# Side-chain preferences at a nanobody interface with a RING-type domain

The target is a RING-type domain-containing protein from Eumetazoa, and the sequence used here may be only one domain of it. The binder is a 118-residue nanobody, whose three variable loops are called CDR1, CDR2 and CDR3.

Target sequence: MHIDMLMERRIKLEALNNHIICTICQGYLIDATTVTECLHTFCKSCLVKHLEENNTCPTCQQVIHQSHPLNYISFDRTMQDIVYKLVPELQDSEFLEQTTVVGYFPTP

Starting nanobody: EVQLVESGGGLVQAGGSLRLSCAASGSIFSLSINRWYRQAPGKQRELVASIFVTGNTEYVDSVKGRFTISRDNAENTLYLQMNSLKPEDTAVYYCWDFNPLRGTDDYWGQGTQVTVSS

In silico complex, binder last:
């Protein structure tokens, strides 16, 4: 594969994004939550909402648990820290959304 | 509280076009997944089109090439451009919003009627 400087940078960013993107919403991971058996990671809200109607991992379709799938997912602090280090602007965007939408710090 | 108001429905001849709009308050669409659903009389509500946080889009096979979902994040407005309409497209069309930052709740509009005459 021939890679110049711009192509190499693009490939590196794409490879990193594949690890820090939620496949349900296609945004960066928010409250990164990992299925403990298959180790696939999603936004907490996206995964919890998916599990309201399904009991499978959205990526690999493995059954997480027949009746209590929420007991087999957990917050992944390491993954979330990686996301924030790679996309530092994400914390600013999340803060703005949370303060605007929930009204704690209302927008004029 | 998110409120969604659809508009742009109506009666149109087969082969015609309509553009649906969904105006939102209390949501930031640039951080959301948005969808259009439809429900024909006596049938289950079905997904029509999705637009993801990245702006990527997906469509049910029956509308591919005829319908286009889009949104204006600055105006918090979701659109569905419907071309080459068929009588089978007759339904109430619903706007849908889900923002992962606000927990698991999703929100629905009240719907707008689309009727396609042959």
């Amino acid at each position: 594969m021939h890679i110049d400087m711009l192509m190499e940078r693009r490939i590196k960013l794409e490879a990193l994004n594949n690890h820090i993107i939620c496949t349900i919403c296609q945004g960066y991971l928010i409250d990164a939550t990992t299925v403990t058996e298959c180790l696939h990671t999603f936004c907490k809200s996206c995964l919890v909402k998916h599990l309201e109607e399904n009991n499978t991992c959205p990526t690999c379709q493995q059954v997480i648990h027949q009746s209590h799938p929420l007991n087999y997912i957990s917050f992944d602090r390491t993954m979330q820290d990686i996301v924030y280090k790679l996309v530092p602007e994400l914390q600013d965007s999340e803060f703005l959304e949370q303060t605007t939408v929930v009204g704690y710090f209302p927008t004029p | 509280e998110v409120q969604l108001v659809e508009s742009g429905g109506g009666l149109v001849q087969a082969g015609g076009s309509l553009r649906l709009s969904c105006a939102a308050s209390g949501s930031i669409f640039s951080l959301s997944i948005n969808r259009w659903y439809r429900q024909a009389p006596g049938k289950q509500r079905e997904l029509v089109a999705s637009i993801f946080v990245t702006g990527n889009t997906e469509y049910v096979d029956s509308v591919k090439g005829r319908f286009t979902i889009s949104r204006d994040n600055a105006e918090n407005t979701l659109y569905l451009q419907m071309n080459s309409l068929k009588p089978e497209d007759t339904a109430v069309y619903y706007c849908w919003d889900f923002n992962p930052l606000r927990g698991t709740d999703d929100y629905w509009g009240q719907g707008t009627q689309v009727t396609v005459s042959s």

The site on the target comprises a loop region from T23 to I30, the strand residue C43, a helix bearing S45, C46, V48, K49 and E52, an acidic helical patch around E94 and E97, and a tail running to P108. Both chains are numbered sequentially, without an antibody numbering scheme.

None of these nanobodies has been made or assayed; all structures and binding effects are computed. Each mutant is built on, and compared with, the best design so far, called the template. Mutated positions always belong to the binder.

## CDR1 and the CDR3 contacts with the helix

The first mutant combines I to N at position 28 with I to L at position 33. Binder I28 rests on target E97 and V101, and I33 on target C25. Predicted affinity is higher than for the starting design, and this mutant becomes the template. N28 now lies against target G103, L33 only grazes target I24 and C25, and binder L31 gains contact with target F105. CDR1 may sit better against the tail, but neither mutation can be credited alone.

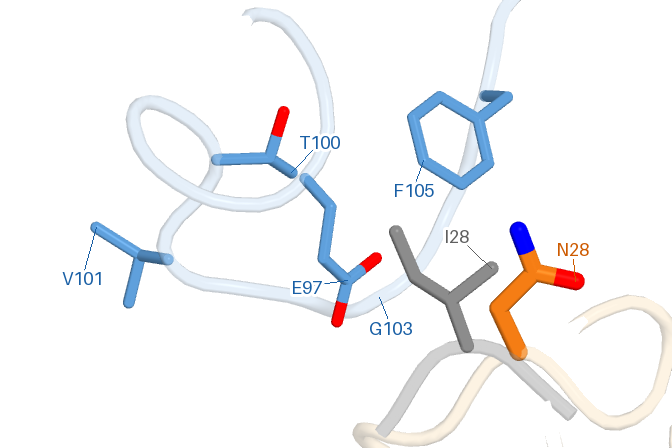
I to N at position 28, with the old side chain in gray, the new one in orange, and target residues including E97, V101 and G103 in blue. The close-ups each come from a single predicted structure, whose polar contacts are dashed; the text counts only contacts that most of the models share.

Next comes D to Y at position 106, where the aspartate lies against target K49 and forms a salt bridge with it. The prediction is a probable large impairment, and no reliable binding pose emerges. Tyrosine is bulkier and uncharged, so losing the ion pair is a likely cause.

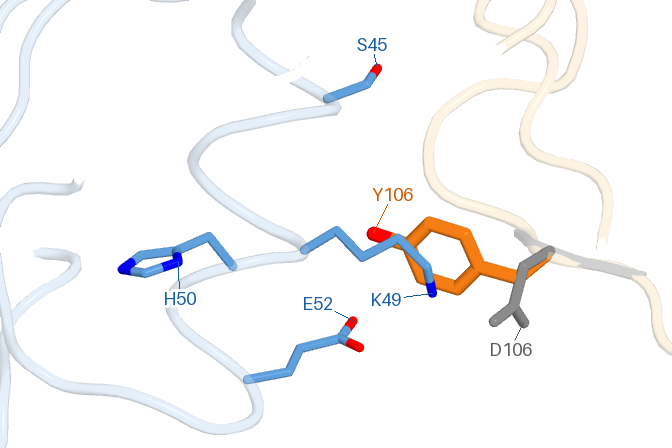
D to Y at position 106, overlaid on the template's pose near target S45, K49 and E52.

L to F at position 33 is paired with G to E at position 103. L33 brushes target I24 and C25, while the backbone of binder G103 hydrogen-bonds to target S45. The pair is predicted to weaken binding greatly, leaving the nanobody without a dependable placement. Both mutations add bulk, and either could crowd the interface.

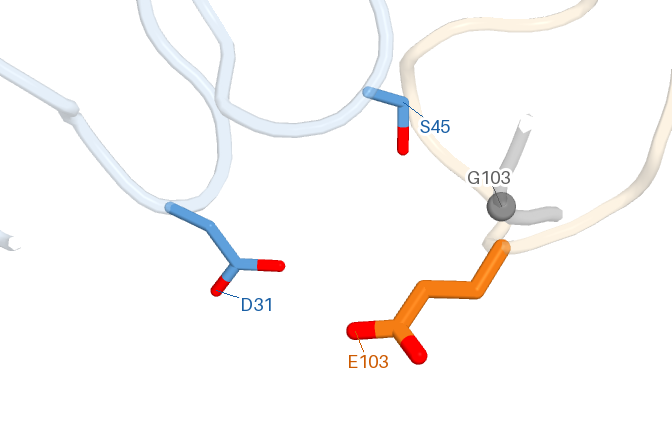
G to E at position 103, superimposed on the template's pose beside target D31 and S45.

Another mutant carries P to G at position 100 and T to R at position 104. The proline sits on target C25, C43 and C46, and its backbone hydrogen-bonds to S45. The threonine touches target S45 and V48, with a backbone hydrogen bond to K49. The model suggests that these mutations leave affinity lower than before. The pose moves, G100 makes no lasting contact, R104 keeps only target V48, and binder G103 loses its bond to S45. Glycine may leave the surface over the cysteines uncovered, although the arginine could share the blame.

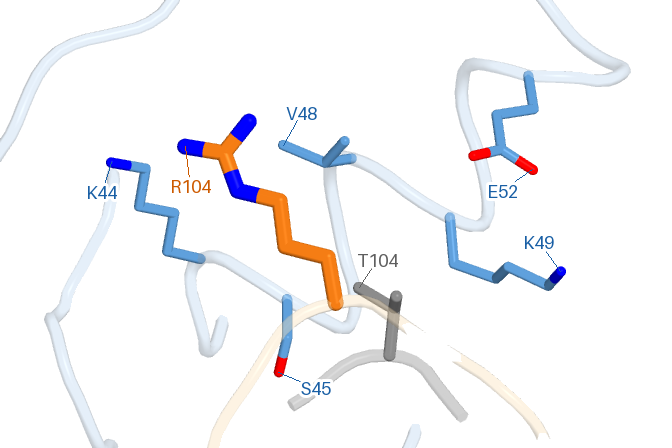
T to R at position 104, with target S45, V48, K49 and E52.

## CDR2 and the loop around target C25

F to R at position 52 is tried together with D to Y at position 106. F52 covers target I24, C25 and Q26, and D106 pairs with target K49. This variant is predicted to bind much worse, and its placement is uncertain. Since the tyrosine does as much by itself, the result says little about arginine at 52.

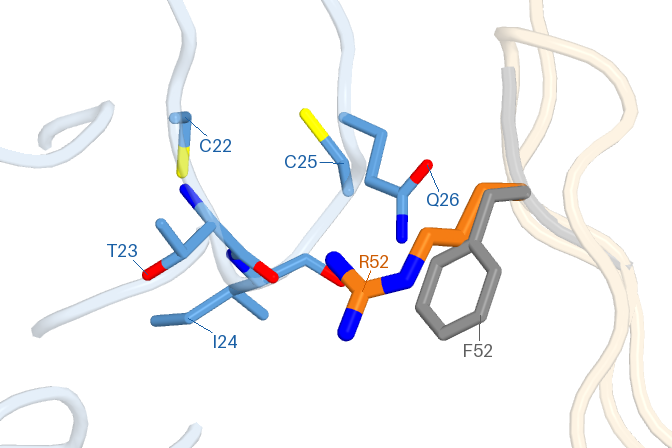
F to R at position 52, laid onto the template's pose near target I24, C25 and Q26.

The following mutant has F to H at position 52 and G to Q at position 103, altering the ring over target I24 to Q26 and the glycine bonded to target S45. Relative to the template, computed affinity is far lower, with no trustworthy pose. Histidine is more polar than phenylalanine, and glutamine needs room that glycine does not; either difference might be responsible.

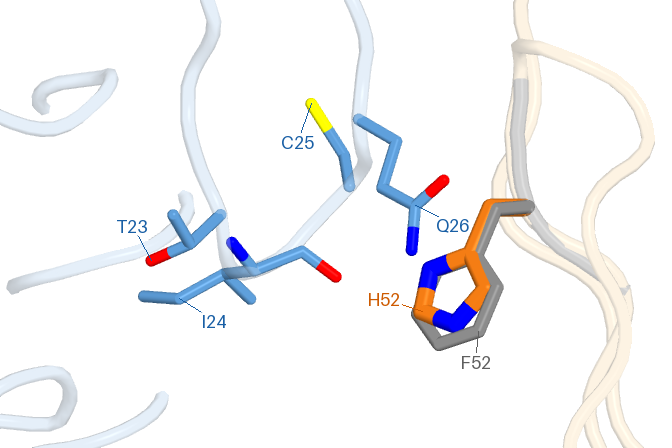
F to H at position 52, overlaid on the template's pose with target T23, I24, C25 and Q26.

L to M at position 33 replaces a side chain that scarcely reaches target I24 and C25. In the model this is probably a wash, and the template keeps its leucine. M33 settles against C25 and the pose shifts, suggesting that a flexible hydrophobic residue fits here without adding much.

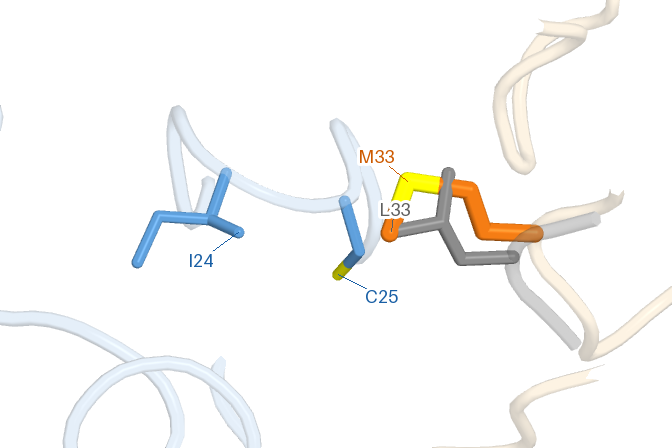
L to M at position 33, next to target I24 and C25.

F to N at position 52 is then combined with N to L at position 99. F52 lies across target I24, C25 and Q26, whereas N99 has no persistent contact with the target. The mutations are predicted to weaken binding severely, and no convincing complex is obtained. Loss of the aromatic surface is a plausible cause, though leucine could also disturb the shape of CDR3.

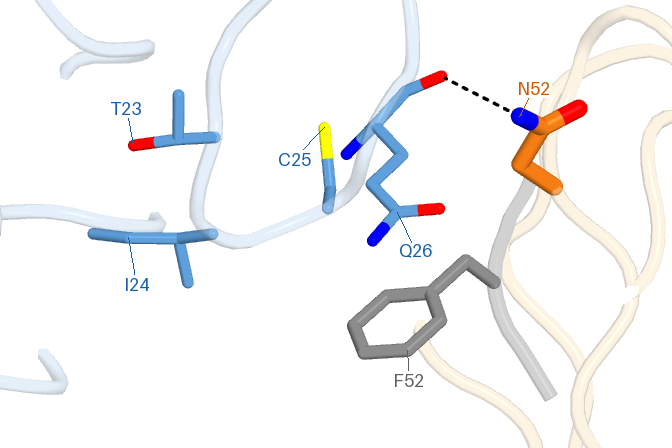
F to N at position 52, shown with target T23, I24, C25 and Q26.

Further along CDR2, T to N at position 54 accompanies N to D at position 56. Both original residues hydrogen-bond to target Q26, and T54 also rests against it. The model suggests that the pair leaves affinity much higher than before, and this mutant becomes the template. N54 preserves both interactions, while D56 hardly reaches Q26. Elsewhere, binder N28 now touches and hydrogen-bonds to target E97, and binder V53 reaches target T107. The local contacts do not explain so large a gain, which may reflect better seating of the loops as a whole.

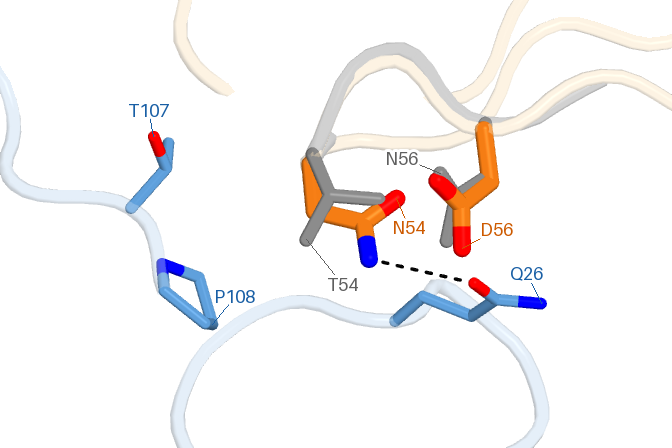
T to N at position 54 and N to D at position 56, with target Q26, T107 and P108.

## The helix face around target K49

F to E at position 98 changes a ring that lies on target S45, C46 and K49. The glutamate variant is expected to bind far worse, and it has no well-defined pose. Although a carboxylate might in principle pair with the lysine, this spot appears to need a broad nonpolar surface.

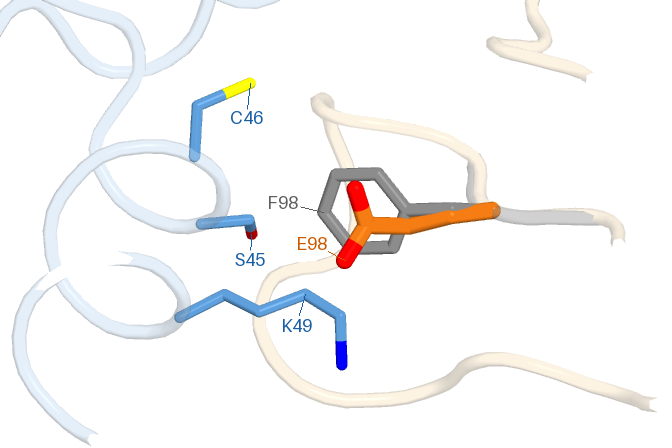
F to E at position 98, superimposed on the template's pose by target S45, C46 and K49.

F to N at position 52 returns, now with T to R at position 104. F52 contacts target I24 to Q26; T104 contacts target S45, V48 and K49, bonding to the last through its backbone. Predicted affinity is far below the template's, and the binding mode is unresolved. An earlier mutant with R104 still adopts a pose, which casts suspicion on N52 without isolating it.

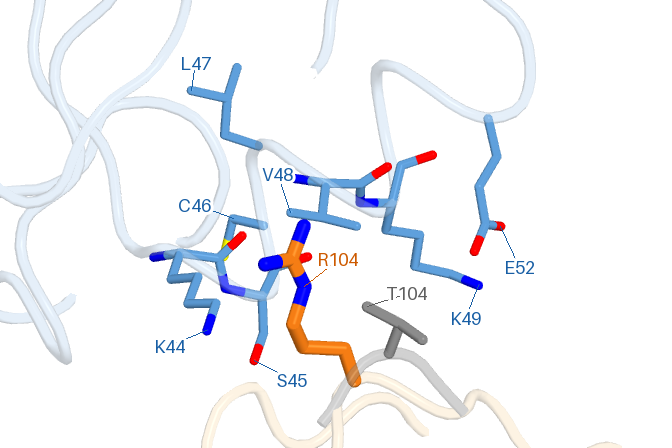
T to R at position 104, laid onto the template's pose along target S45, V48, K49 and E52.

D to W at position 106 again alters the salt-bridge partner of target K49. A large impairment is the probable result according to the model, which cannot place this mutant reliably. Tryptophan and tyrosine thus behave alike, suggesting that an aromatic ring cannot stand in for the small, charged aspartate.

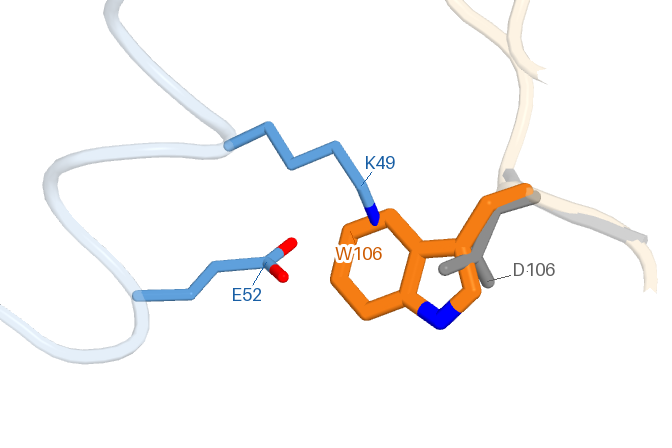
D to W at position 106, overlaid on the template's pose near target K49 and E52.

F to H at position 98 is joined by T to A at position 104. Both original residues lie on target S45 and K49, with F98 also covering C46 and T104 covering V48. Together the mutations are predicted to weaken binding. H98 touches and hydrogen-bonds to S45 but gives up C46 and K49. A104 only skims the helix, without the backbone bond to K49, and binder G103 loses its bond to S45. One new hydrogen bond apparently cannot repay these losses.

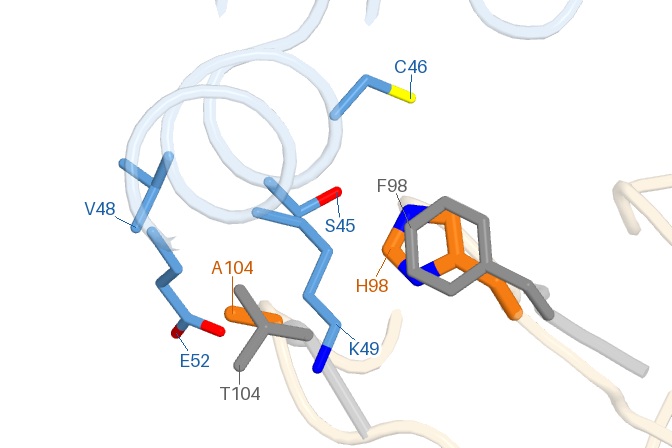
F to H at position 98 and T to A at position 104, against target S45, C46, V48 and K49.

## From the cysteine cluster to the acidic patch

V to I at position 53 enlarges a residue that touches target C25, G27 and T107 and shares a backbone-to-backbone hydrogen bond with C25. The model suggests that affinity stays about where it was, so valine is retained. I53 reproduces all these contacts, although binder N28 no longer rests against target E97. The backbone bond is probably indifferent to one extra carbon on the side chain.

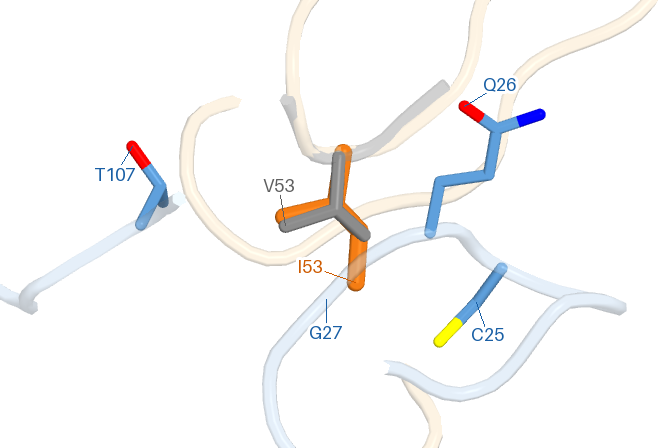
V to I at position 53, with target C25, Q26, G27 and T107.

G to V at position 103 changes only the glycine whose backbone bonds to target S45. This variant is predicted to bind much worse. The pose shifts and V103 holds no stable contact; binder T104 leaves S45, and binder N28 loses target E97. Together with the mutants bearing glutamate and glutamine here, this suggests that the loop needs glycine's small size or backbone freedom.

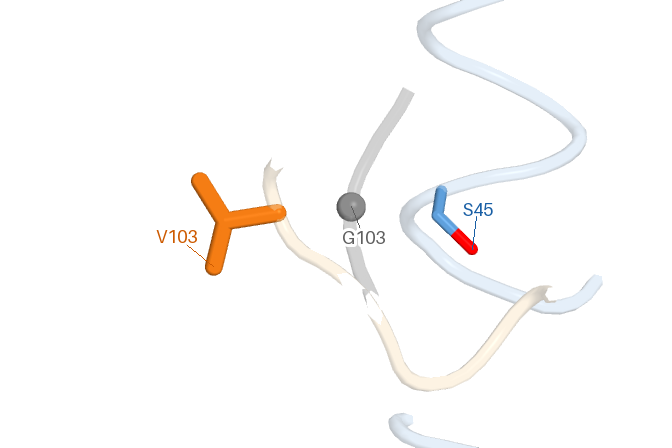
G to V at position 103, beside target S45.

P to E at position 100 is coupled with L to R at position 101. P100 covers target C25, C43 and C46 and bonds through its backbone to S45, while L101 lies on target I30, E94 and E97. Compared with the template, modelled affinity is far lower. E100 exchanges C25 for I30 and keeps the other contacts, but R101 retains only I30 and forms no salt bridge with the target glutamates. Binder N28 and G103 also lose their hydrogen bonds. Partly burying a carboxylate, losing the leucine's packing, or both may account for the decline.

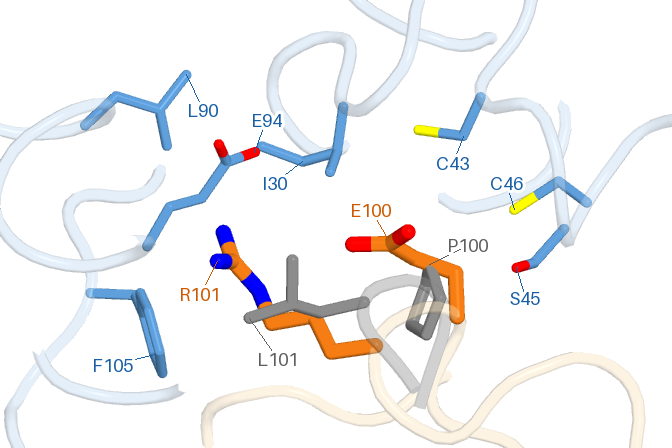
P to E at position 100 and L to R at position 101, among target I30, C43, C46 and E94.

The next mutant restores a starting residue, N to I at position 28, and adds V to I at position 53. N28 touches and hydrogen-bonds to target E97; V53 lies on target C25, G27 and T107. The computed verdict is a probable impairment. I28 touches E97 but cannot hydrogen-bond through its side chain, and I53 loses T107. The pose moves, drawing binder L31 off target E97 and binder L101 off target E94 and E97. Because I53 alone is about neutral, the loss of asparagine is the likelier cause.

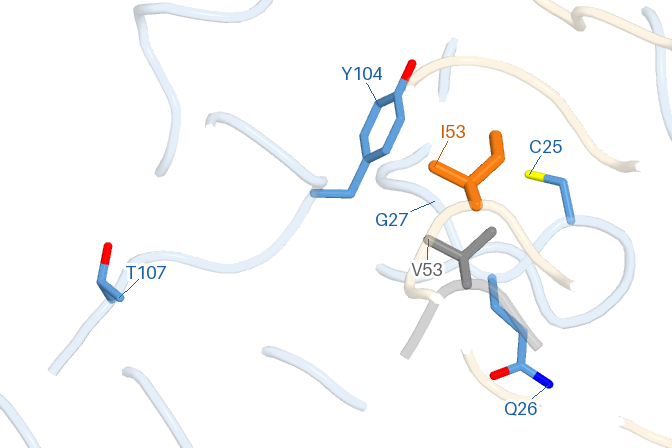
V to I at position 53, near target C25, G27, Y104 and T107.

P to R at position 100 replaces the proline that covers target C25, C43 and C46 and bonds through its backbone to S45. The mutation is predicted to improve binding, and the mutant becomes the template. R100 keeps all these contacts, extends to target G27 and I30, and hydrogen-bonds to the backbone of target Y28, although binder N28 packs less against target E97. Arginine's long aliphatic stem probably fills the space while its tip donates a hydrogen bond, something neither glycine nor glutamate can offer.

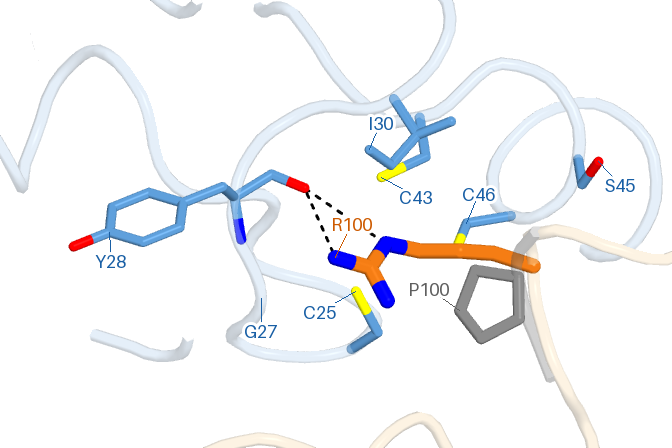
P to R at position 100, surrounded by target C25, G27, Y28, I30, C43 and C46.

L to S at position 31 is combined with L to E at position 101. Both leucines lie on target E97 and F105, and L101 also reaches target I30 and E94. The model suggests that this leaves affinity lower than before. S31 makes only marginal contact with E97, E101 keeps just I30 and brings its negative charge close to E97, and binder G103 loses its bond to target S45. Lost hydrophobic contact and charge repulsion may both contribute.

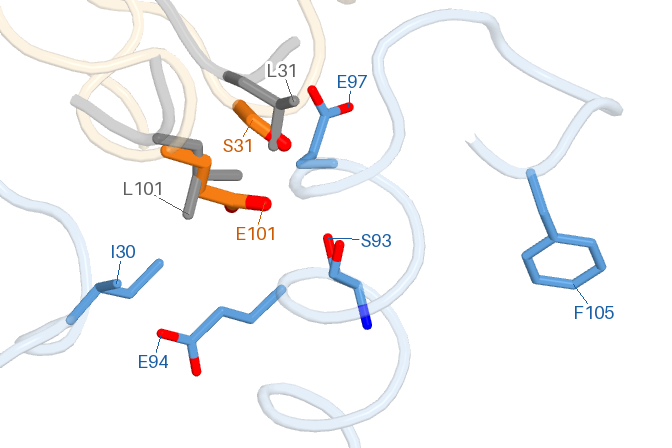
L to S at position 31 and L to E at position 101, with target I30, E94, E97 and F105.

## The interface as a whole

The best design carries five mutations: I to N at position 28, I to L at 33, T to N at 54, N to D at 56 and P to R at 100. It is predicted to bind far better than the starting nanobody, and its interface is modelled with confidence.

Final nanobody: EVQLVESGGGLVQAGGSLRLSCAASGSNFSLSLNRWYRQAPGKQRELVASIFVNGDTEYVDSVKGRFTISRDNAENTLYLQMNSLKPEDTAVYYCWDFNRLRGTDDYWGQGTQVTVSS

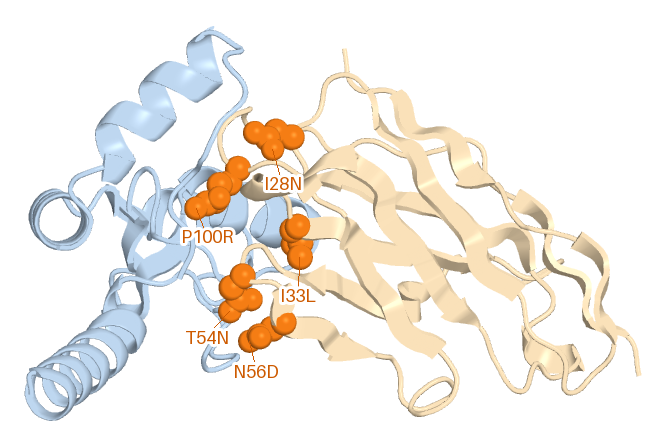
The final complex, with the target in pale blue, the binder in pale orange, and side chains that differ from the start as orange spheres.

The predictions favor a binder anchored by CDR3. Along the target helix, they call for phenylalanine at 98, glycine at 103 and aspartate at 106 to pair with target K49, supported by binder W96 and T104. At 100 they favor arginine, which spans the target's cysteines and reaches the backbone of its Y28.

On the target's C25 loop, the favored binder residues are valine or isoleucine at 53 and phenylalanine at 52, although the latter is never mutated alone. Binder N54 and D56 are favored as a pair, and position 33 accepts leucine or methionine. Near target E97 and F105, the predictions lean toward a hydrogen-bonding asparagine at 28 and leucines at 31 and 101.

The clearest things to avoid are an aromatic residue at 106, an acid at 98 and added bulk at 103. Mutants with polar residues at 52, or either charge at 101, are also predicted to bind worse, though always in company with a second mutation.